Side-chain replacements in a minibinder against a BON domain

The surface that this binder covers is mostly helical, running from a pair of aromatic rings, across a polar middle, to a positively charged end. It belongs to a BON domain-containing protein from Planctomycetota, and the binder is an 80-residue minibinder. All structures and changes in binding described here are predicted by computation, not measured.

Target sequence: MTTASIDDIRPRAQAALASSPIYELRDLQVQDRSGVLLICGAVSSFYHKQLAQEVVRSVCKGIEVVNSIHVE

Starting binder sequence: MYKFSKEDKKEILEIFEEILEEKGLSEEDKEYAKEFLKAVMAEENEDFEEFVEGVLEHEHPKHSPTGIFAEAVKEYLKRN

Predicted complex (target, then binder):
């Protein structure tokens, strides 16, 4: 078996955000950008921005995550 | 509301690294936790202080970077 690919991991990262007990994370989107996962959307605080990155990173070890979330 | 000087943040950083080494994490997980901390420390003080408030108000997995940061802040407050 080869290492999991970004095509398999992106939907899992999206599902992890969508099922989070932290409500603000549920509307964020994960995009594949040239082999890197990009987290997009808006949240109300830096805490939520960093927490979202941690959630995505936890399901996609070995793949780079770029946090493009805006704090409004 | 907590206020942290540059020296206070340096102490929190040192405690974080001590706790991180105690967790028995893989090198990859330790590197990610250090990247997490670097991002948090790069924020302006108001954002850093807001992050501390959020972290202390919620429960986090003990081996996650946010959980380790919470432990570090709690230890710092205990010492100071």
């Amino acid at each position: 078996m080869t290492t999991a690919s970004i095509d398999d991991i992106r939907p899992r990262a999206q599902a992890a955000l969508a099922s989070s007990p932290i409500y603000e994370l549920r509307d964020l989107q994960v995009q594949d950008r040239s082999g890197v996962l990009l987290i997009c959307g808006a949240v109300s605080s830096f805490y939520h921005k960093q927490l979202a990155q941690e959630v995505v990173r936890s399901v996609c070890k070995g793949i780079e995550v770029v946090n493009s979330i805006h704090v409004e | 509301m907590y206020k942290f000087s540059k020296e206070d943040k340096k102490e929190i950083l040192e405690i974080f690294e001590e706790i991180l080494e105690e967790k028995g994490l893989s090198e990859e997980d330790k590197e990610y936790a250090k990247e997490f901390l670097k991002a948090v420390m790069a924020e302006e003080n108001e954002d850093f202080e807001e992050f501390v408030e959020g972290v202390l108000e919620h429960e986090h997995p003990k081996h996650s970077p946010t959980g380790i940061f919470a432990e570090a802040v709690k230890e710092y407050l205990k010492r100071n």

At the aromatic end, binder Val40, Glu43 and Phe51 lie against target Phe46, while binder Phe51, Val55, His58 and His60 surround target Tyr47. In the middle, binder Ser64, Pro65 and Thr66 meet target Glu54. At the charged end, binder Tyr32 rests on target Arg57, and binder Asp29 forms a salt bridge with target Lys61. Every replacement is made in the binder, and each mutant is built from and compared with the incumbent, the best design so far.

The first mutant changes Glu28 to Asp in helix 2, where the glutamate only grazes target Gly62. The replacement is predicted to be neutral for binding. The shorter aspartate makes no steady contact, and there was probably little to lose.

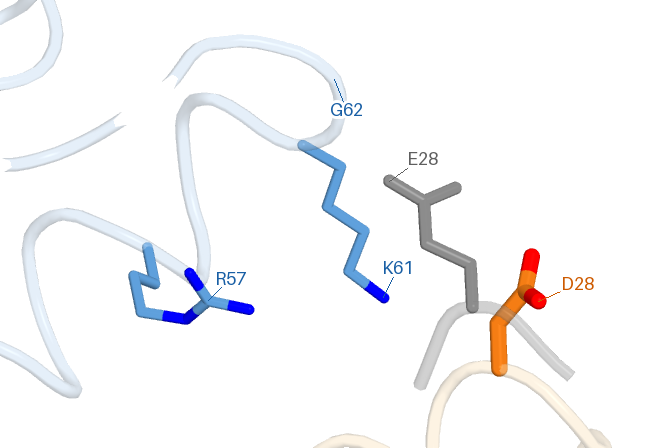
Glu28 to Asp, with the old side chain in gray, the new one in orange, and target Arg57, Lys61 and Gly62 in blue. Each close-up shows one of several predicted models, with close polar atoms joined by dashes; the text counts only contacts that most of the models share.

One turn along the helix, Tyr32 to Asp removes the ring that rests on target Arg57. The variant shows essentially unchanged computed binding. Asp32 forms salt bridges with target Arg57 and Lys61, which may just repay the lost ring contact. The starting design remains the incumbent.

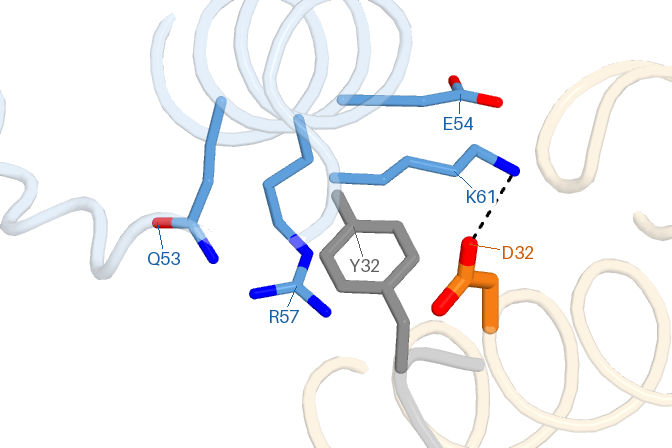
Tyr32 to Asp, beside target Gln53, Glu54, Arg57 and Lys61.

In helix 3, Gly54 to Glu adds a side chain where the binder only brushes target Tyr47. With this replacement present, the binder's hold is expected to tighten greatly. The glutamate lies against the Tyr47 ring, and elsewhere binder Glu28 gains contact with target Lys61, and binder Tyr32 with target Gln53 and Glu54. Fuller cover of the ring is a likely cause, and glutamate also favors a helix more than glycine does. This mutant becomes the incumbent.

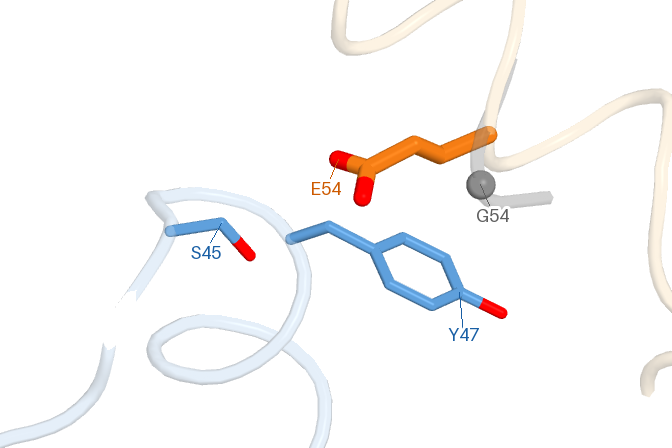
Gly54 to Glu, beside target Ser45 and Tyr47.

Glu28 to Asp is now tried in this background, where the glutamate pairs with target Arg57, leans on Lys61 and hydrogen bonds to the Gly62 backbone. It yields a binder modelled as equivalent to the incumbent and is not kept. Asp28 merely skims target Arg57, so the glutamate's contacts seem to be worth little here.

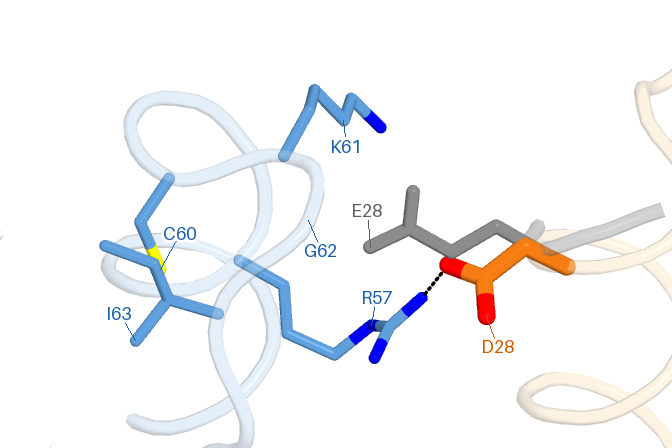
Glu28 to Asp, with target Arg57 and the loop from Cys60 to Ile63.

The next mutant combines Glu28 to Thr, Tyr32 to Asn and Phe51 to Tyr. Glu28 has the contacts just described, Tyr32 touches target Gln53, Glu54 and Arg57, and Phe51, in helix 3, touches target Phe46, Tyr47 and Gln50. The set is neutral for predicted binding, and the incumbent stays. Thr28 has no lasting partner, Asn32 hydrogen bonds to target Arg57, and Tyr51 still meets both target rings, which may preserve what matters most.

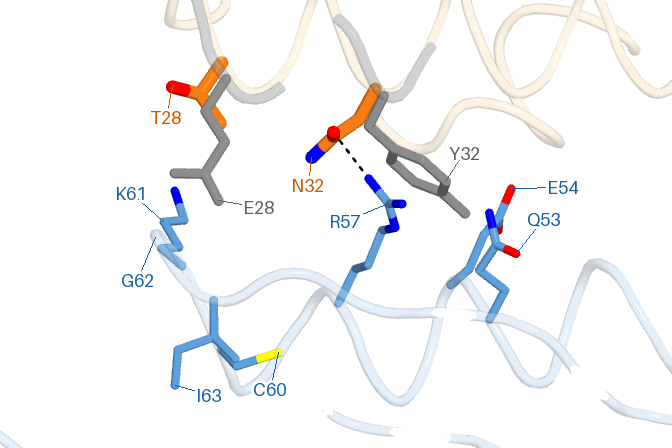
Tyr32 to Asn and Glu28 to Thr, near target Gln53, Glu54, Arg57 and Lys61.

Tyr32 to Gln, Glu43 to Trp and Val55 to Tyr alter residues that lie on target Arg57, Phe46 and Tyr47, respectively. This variant shows greatly reduced predicted binding and is discarded. It cannot be placed reliably on the target, so its contacts offer no explanation, although crowding at the aromatic end is conceivable.

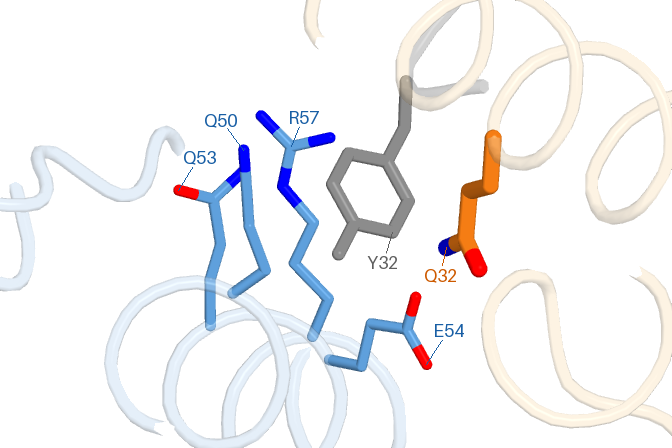
Tyr32 to Gln, with target Gln50, Gln53, Glu54 and Arg57.

Tyr32 to Leu, Phe36 to Met and Ala39 to Leu all fall in helix 2. The tyrosine spans target Gln53, Glu54 and Arg57, the phenylalanine meets target Gln50, and the alanine just reaches target Phe46. With these replacements, the hold is expected to loosen, and none is kept. Leu32 retains target Arg57 and Met36 touches target Gln50 and Glu54, but Leu39 only grazes target Gln50 and Gln53, and binder Val40 leaves target Phe46. These nonpolar side chains may be a poor match for so polar a stretch.

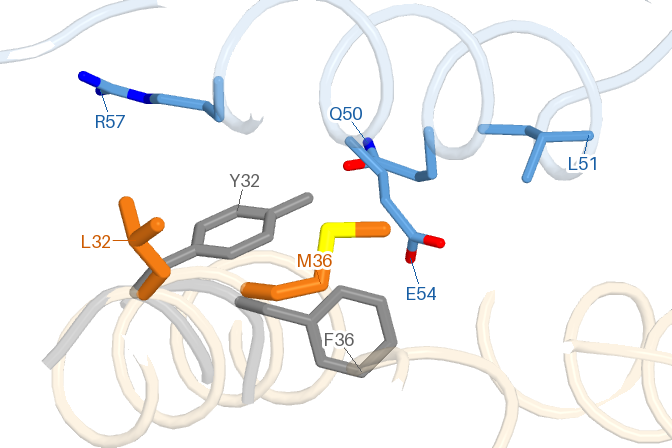
Tyr32 to Leu and Phe36 to Met, with the old binder laid onto the new pose, near target Gln50, Leu51, Glu54 and Arg57.

Another mutant joins Tyr32 to Asp and Ala39 to Glu with Thr66 to Leu. The first two positions start from the same contacts as before, and Thr66, in helix 4, hydrogen bonds to target Glu54. Together the replacements yield a binder predicted to be much tighter, which becomes the incumbent.

Leu66 keeps a backbone hydrogen bond to target Glu54 and nestles among target Tyr47, Gln50, Leu51 and Glu54. Glu39 hydrogen bonds to target Gln50 and Gln53. Binder Asp32 and Glu35 both pair with target Arg57, and binder Glu46 now engages target Phe46. Burial of the leucine and new partners for the two glutamines are plausible causes. Asp32 was neutral alone in the starting design, but the shares of the three cannot be separated here.

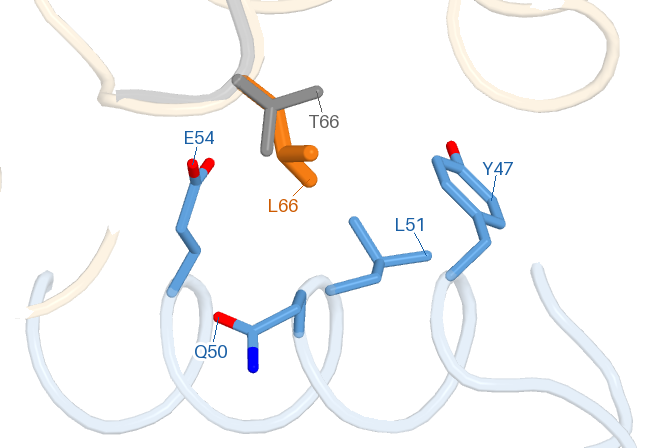
Thr66 to Leu, among target Tyr47, Gln50, Leu51 and Glu54.

Glu28 to Asp is next combined with Pro65 to Phe and Tyr76 to Phe, both in helix 4. Glu28 touches target Lys61 and Gly62, Pro65 sits against target Glu54, and Tyr76 has no steady contact. The combination is computed to be strongly unfavorable for binding and is dropped. Asp28 and Phe76 do not engage the target, and Phe65 offers only a backbone hydrogen bond to target Glu54. Binder Glu35, Glu39 and Glu46 each lose a polar contact, suggesting a disturbance across the interface.

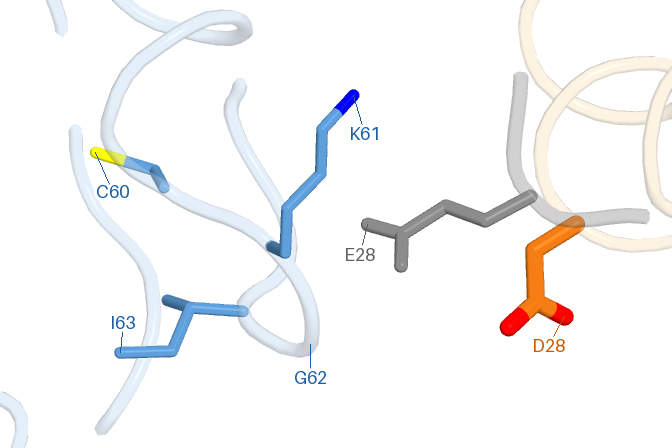
Glu28 to Asp, beside target Cys60, Lys61, Gly62 and Ile63.

Asp32 to Ser, Glu54 to Gly and Pro65 to Tyr change, in turn, a partner of target Arg57, a side chain that now touches target Ser45 and Tyr47, and the proline on target Glu54. The variant shows far weaker modelled binding and is set aside. Ser32 and Gly54 hardly reach the target, while Tyr65 meets target Glu54 and Arg57. Binder Glu46 and Leu66 lose target Phe46 and Tyr47, respectively. Undoing the earlier gain at binder position 54 probably contributes.

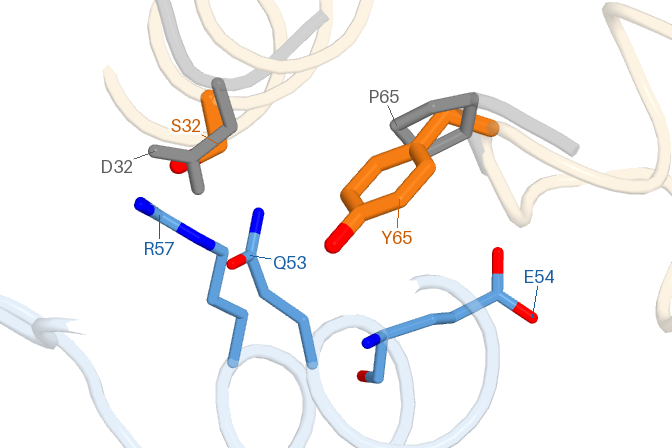
Pro65 to Tyr and Asp32 to Ser, near target Gln53, Glu54 and Arg57.

Glu43 to Met, at a loop position lying on target Phe46, is then tried with Pro65 to Phe, next to target Glu54, and Tyr76 to Phe, outside the contact patch. With all three present, the predicted hold loosens, and the incumbent stands. Met43 still lies on target Phe46, and Phe65 again makes just a backbone hydrogen bond. Binder Phe36 and Glu39 gain target Phe46 while binder Glu28 and Asp29 lose target Lys61, as though helix 2 had shifted.

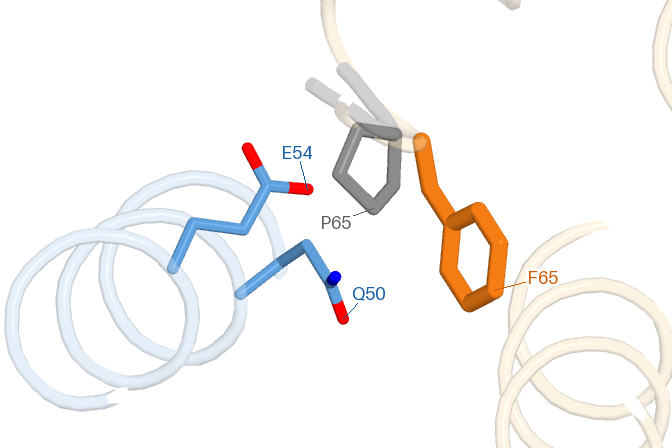
Pro65 to Phe, beside target Gln50 and Glu54.

Ile19 to Lys, at a helix 1 position without steady target contact, comes with Glu28 to Asp and Pro65 to Phe, whose old side chains touch target Lys61 and Glu54, respectively. They yield a much looser binder in the prediction and are not retained. Lys19 and Asp28 find no partner, Phe65 makes its backbone bond, and binder Glu39 and Glu46 let go of target Gln53 and Phe46. The recurring loss of proline is a possible cause.

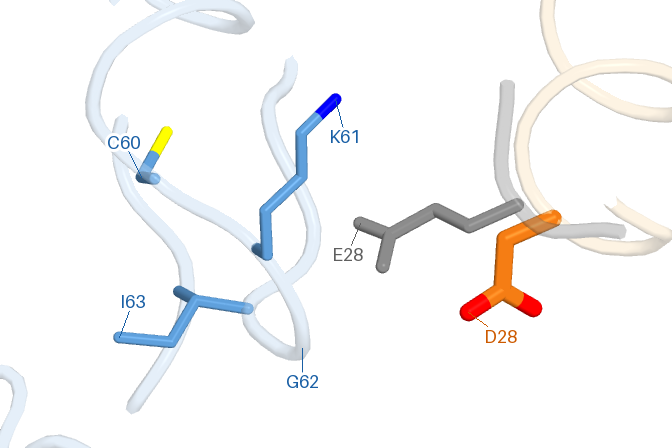
Glu28 to Asp, facing the target loop from Cys60 to Ile63.

Pro65 to Phe is now made alone, removing the compact ring that sits on target Glu54. It is predicted to be strongly unfavorable for binding and is rejected. Despite the backbone hydrogen bond from Phe65, binder Glu28, Glu35 and Glu39 lose contacts with target Lys61, Arg57 and Gln53, respectively. Proline probably holds the start of helix 4 in a close fit that a large aromatic residue cannot reproduce. This could account for the losses in the earlier mutants lacking Pro65, though not for their differing sizes.

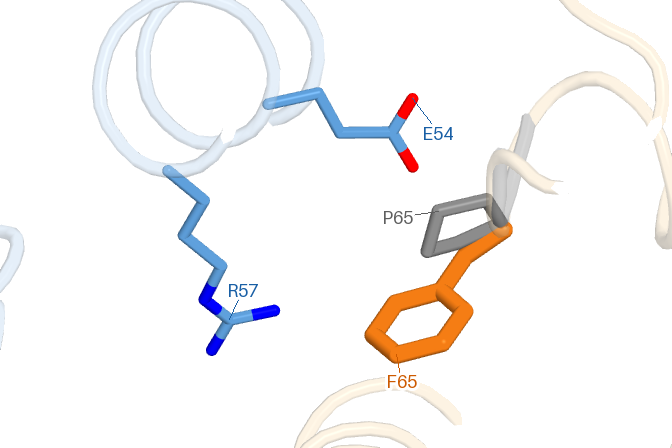
Pro65 to Phe, with target Glu54 and Arg57.

Glu39 to Ile, Glu46 to Asn and Glu54 to Tyr replace three acidic residues. The first hydrogen bonds to target Gln50 and Gln53, the second to the backbone of target Phe46, and the third to target Ser45. The variant shows sharply reduced computed binding and is abandoned. No dependable bound arrangement emerges, so the loss cannot be traced to any one contact.

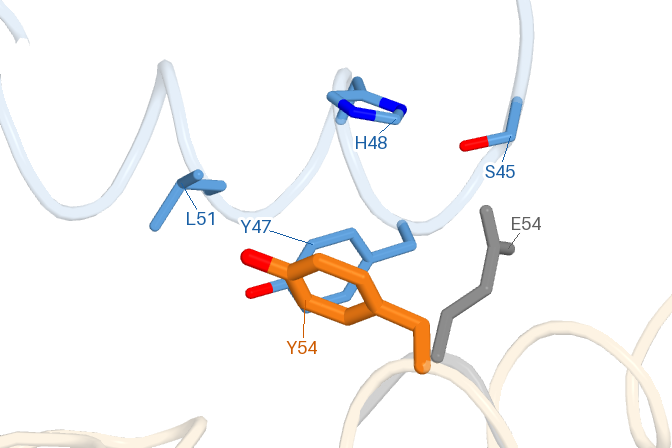
Glu54 to Tyr, with the variant laid onto the earlier design's pose, near target Ser45, Tyr47, His48 and Leu51.

Leu25 to Val and Glu31 to Lys, at positions without steady contacts, accompany Glu54 to Gln, where the glutamate meets target Ser45 and Tyr47. With these present, the binder's hold is expected to stay about the same, and the incumbent is retained. Val25 and Lys31 remain unengaged. Gln54 loses the bond to Ser45 but still covers Tyr47, suggesting that side-chain shape matters more here than charge.

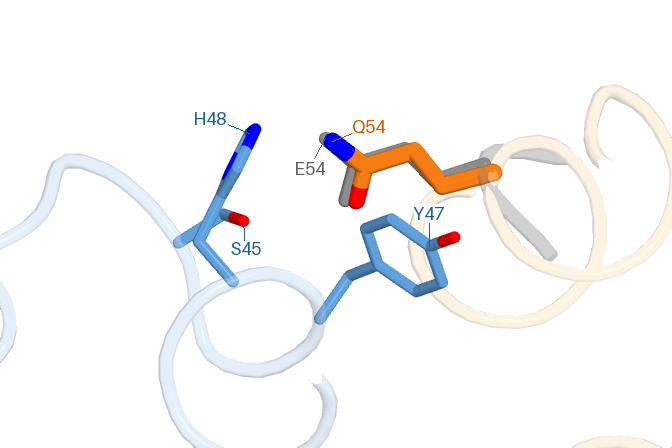
Glu54 to Gln, beside target Ser45, Tyr47 and His48.

Glu54 to Gln is also combined with Asp32 to Tyr and Glu43 to Pro, which replace a salt bridge partner of target Arg57 and a neighbor of target Phe46. The three yield a binder modelled as far looser and are not adopted. Gln54 keeps both target Ser45 and Tyr47, Tyr32 lies on target Gln53 and Arg57, and Pro43 has no steady contact. Binder Glu35 and Glu39 lose their bonds to target Arg57 and Gln53. Since glutamine was tolerated before, the likelier causes are a loop constrained by proline, a tyrosine that disturbs its acidic neighbors, or both.

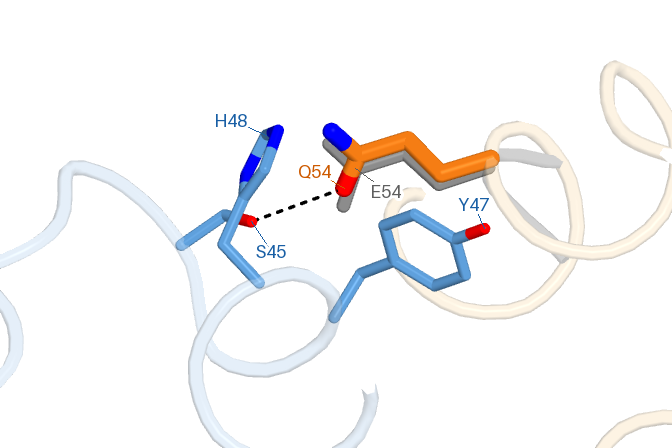
Glu54 to Gln, with target Ser45, Tyr47 and His48 nearby.

The best design overall carries Tyr32 to Asp, Ala39 to Glu, Gly54 to Glu and Thr66 to Leu. It is predicted to bind far better than the starting design, and its interface is modelled with confidence.

Final binder sequence: MYKFSKEDKKEILEIFEEILEEKGLSEEDKEDAKEFLKEVMAEENEDFEEFVEEVLEHEHPKHSPLGIFAEAVKEYLKRN

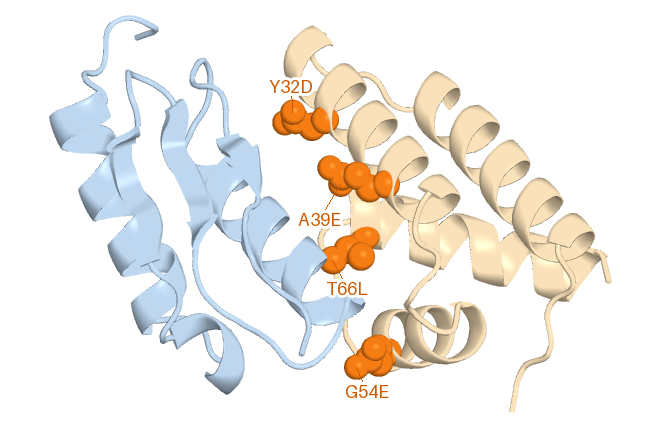
The whole final complex, with the target in pale blue, the binder in pale orange, and side chains that differ from the start as orange spheres.

The predictions favor a binder that covers target Phe46 and Tyr47, using Val40, Glu43, Glu46, Phe51, Val55, His58 and His60, together with glutamate or probably glutamine at binder position 54. In the middle they favor binder Pro65 against target Glu54. They also favor, as a group, leucine at binder position 66 beside target Leu51, a hydrogen-bonding glutamate at 39 facing target Gln50 and Gln53, and aspartate at 32, which joins binder Glu35 at target Arg57. Binder position 28 appears tolerant. The clearest things to avoid in the binder are glycine at 54 and an aromatic residue in place of Pro65. On the weaker evidence of combined replacements, the predictions also discourage bulky nonpolar residues at 39, proline at 43, and large rings at 43 and 55 together.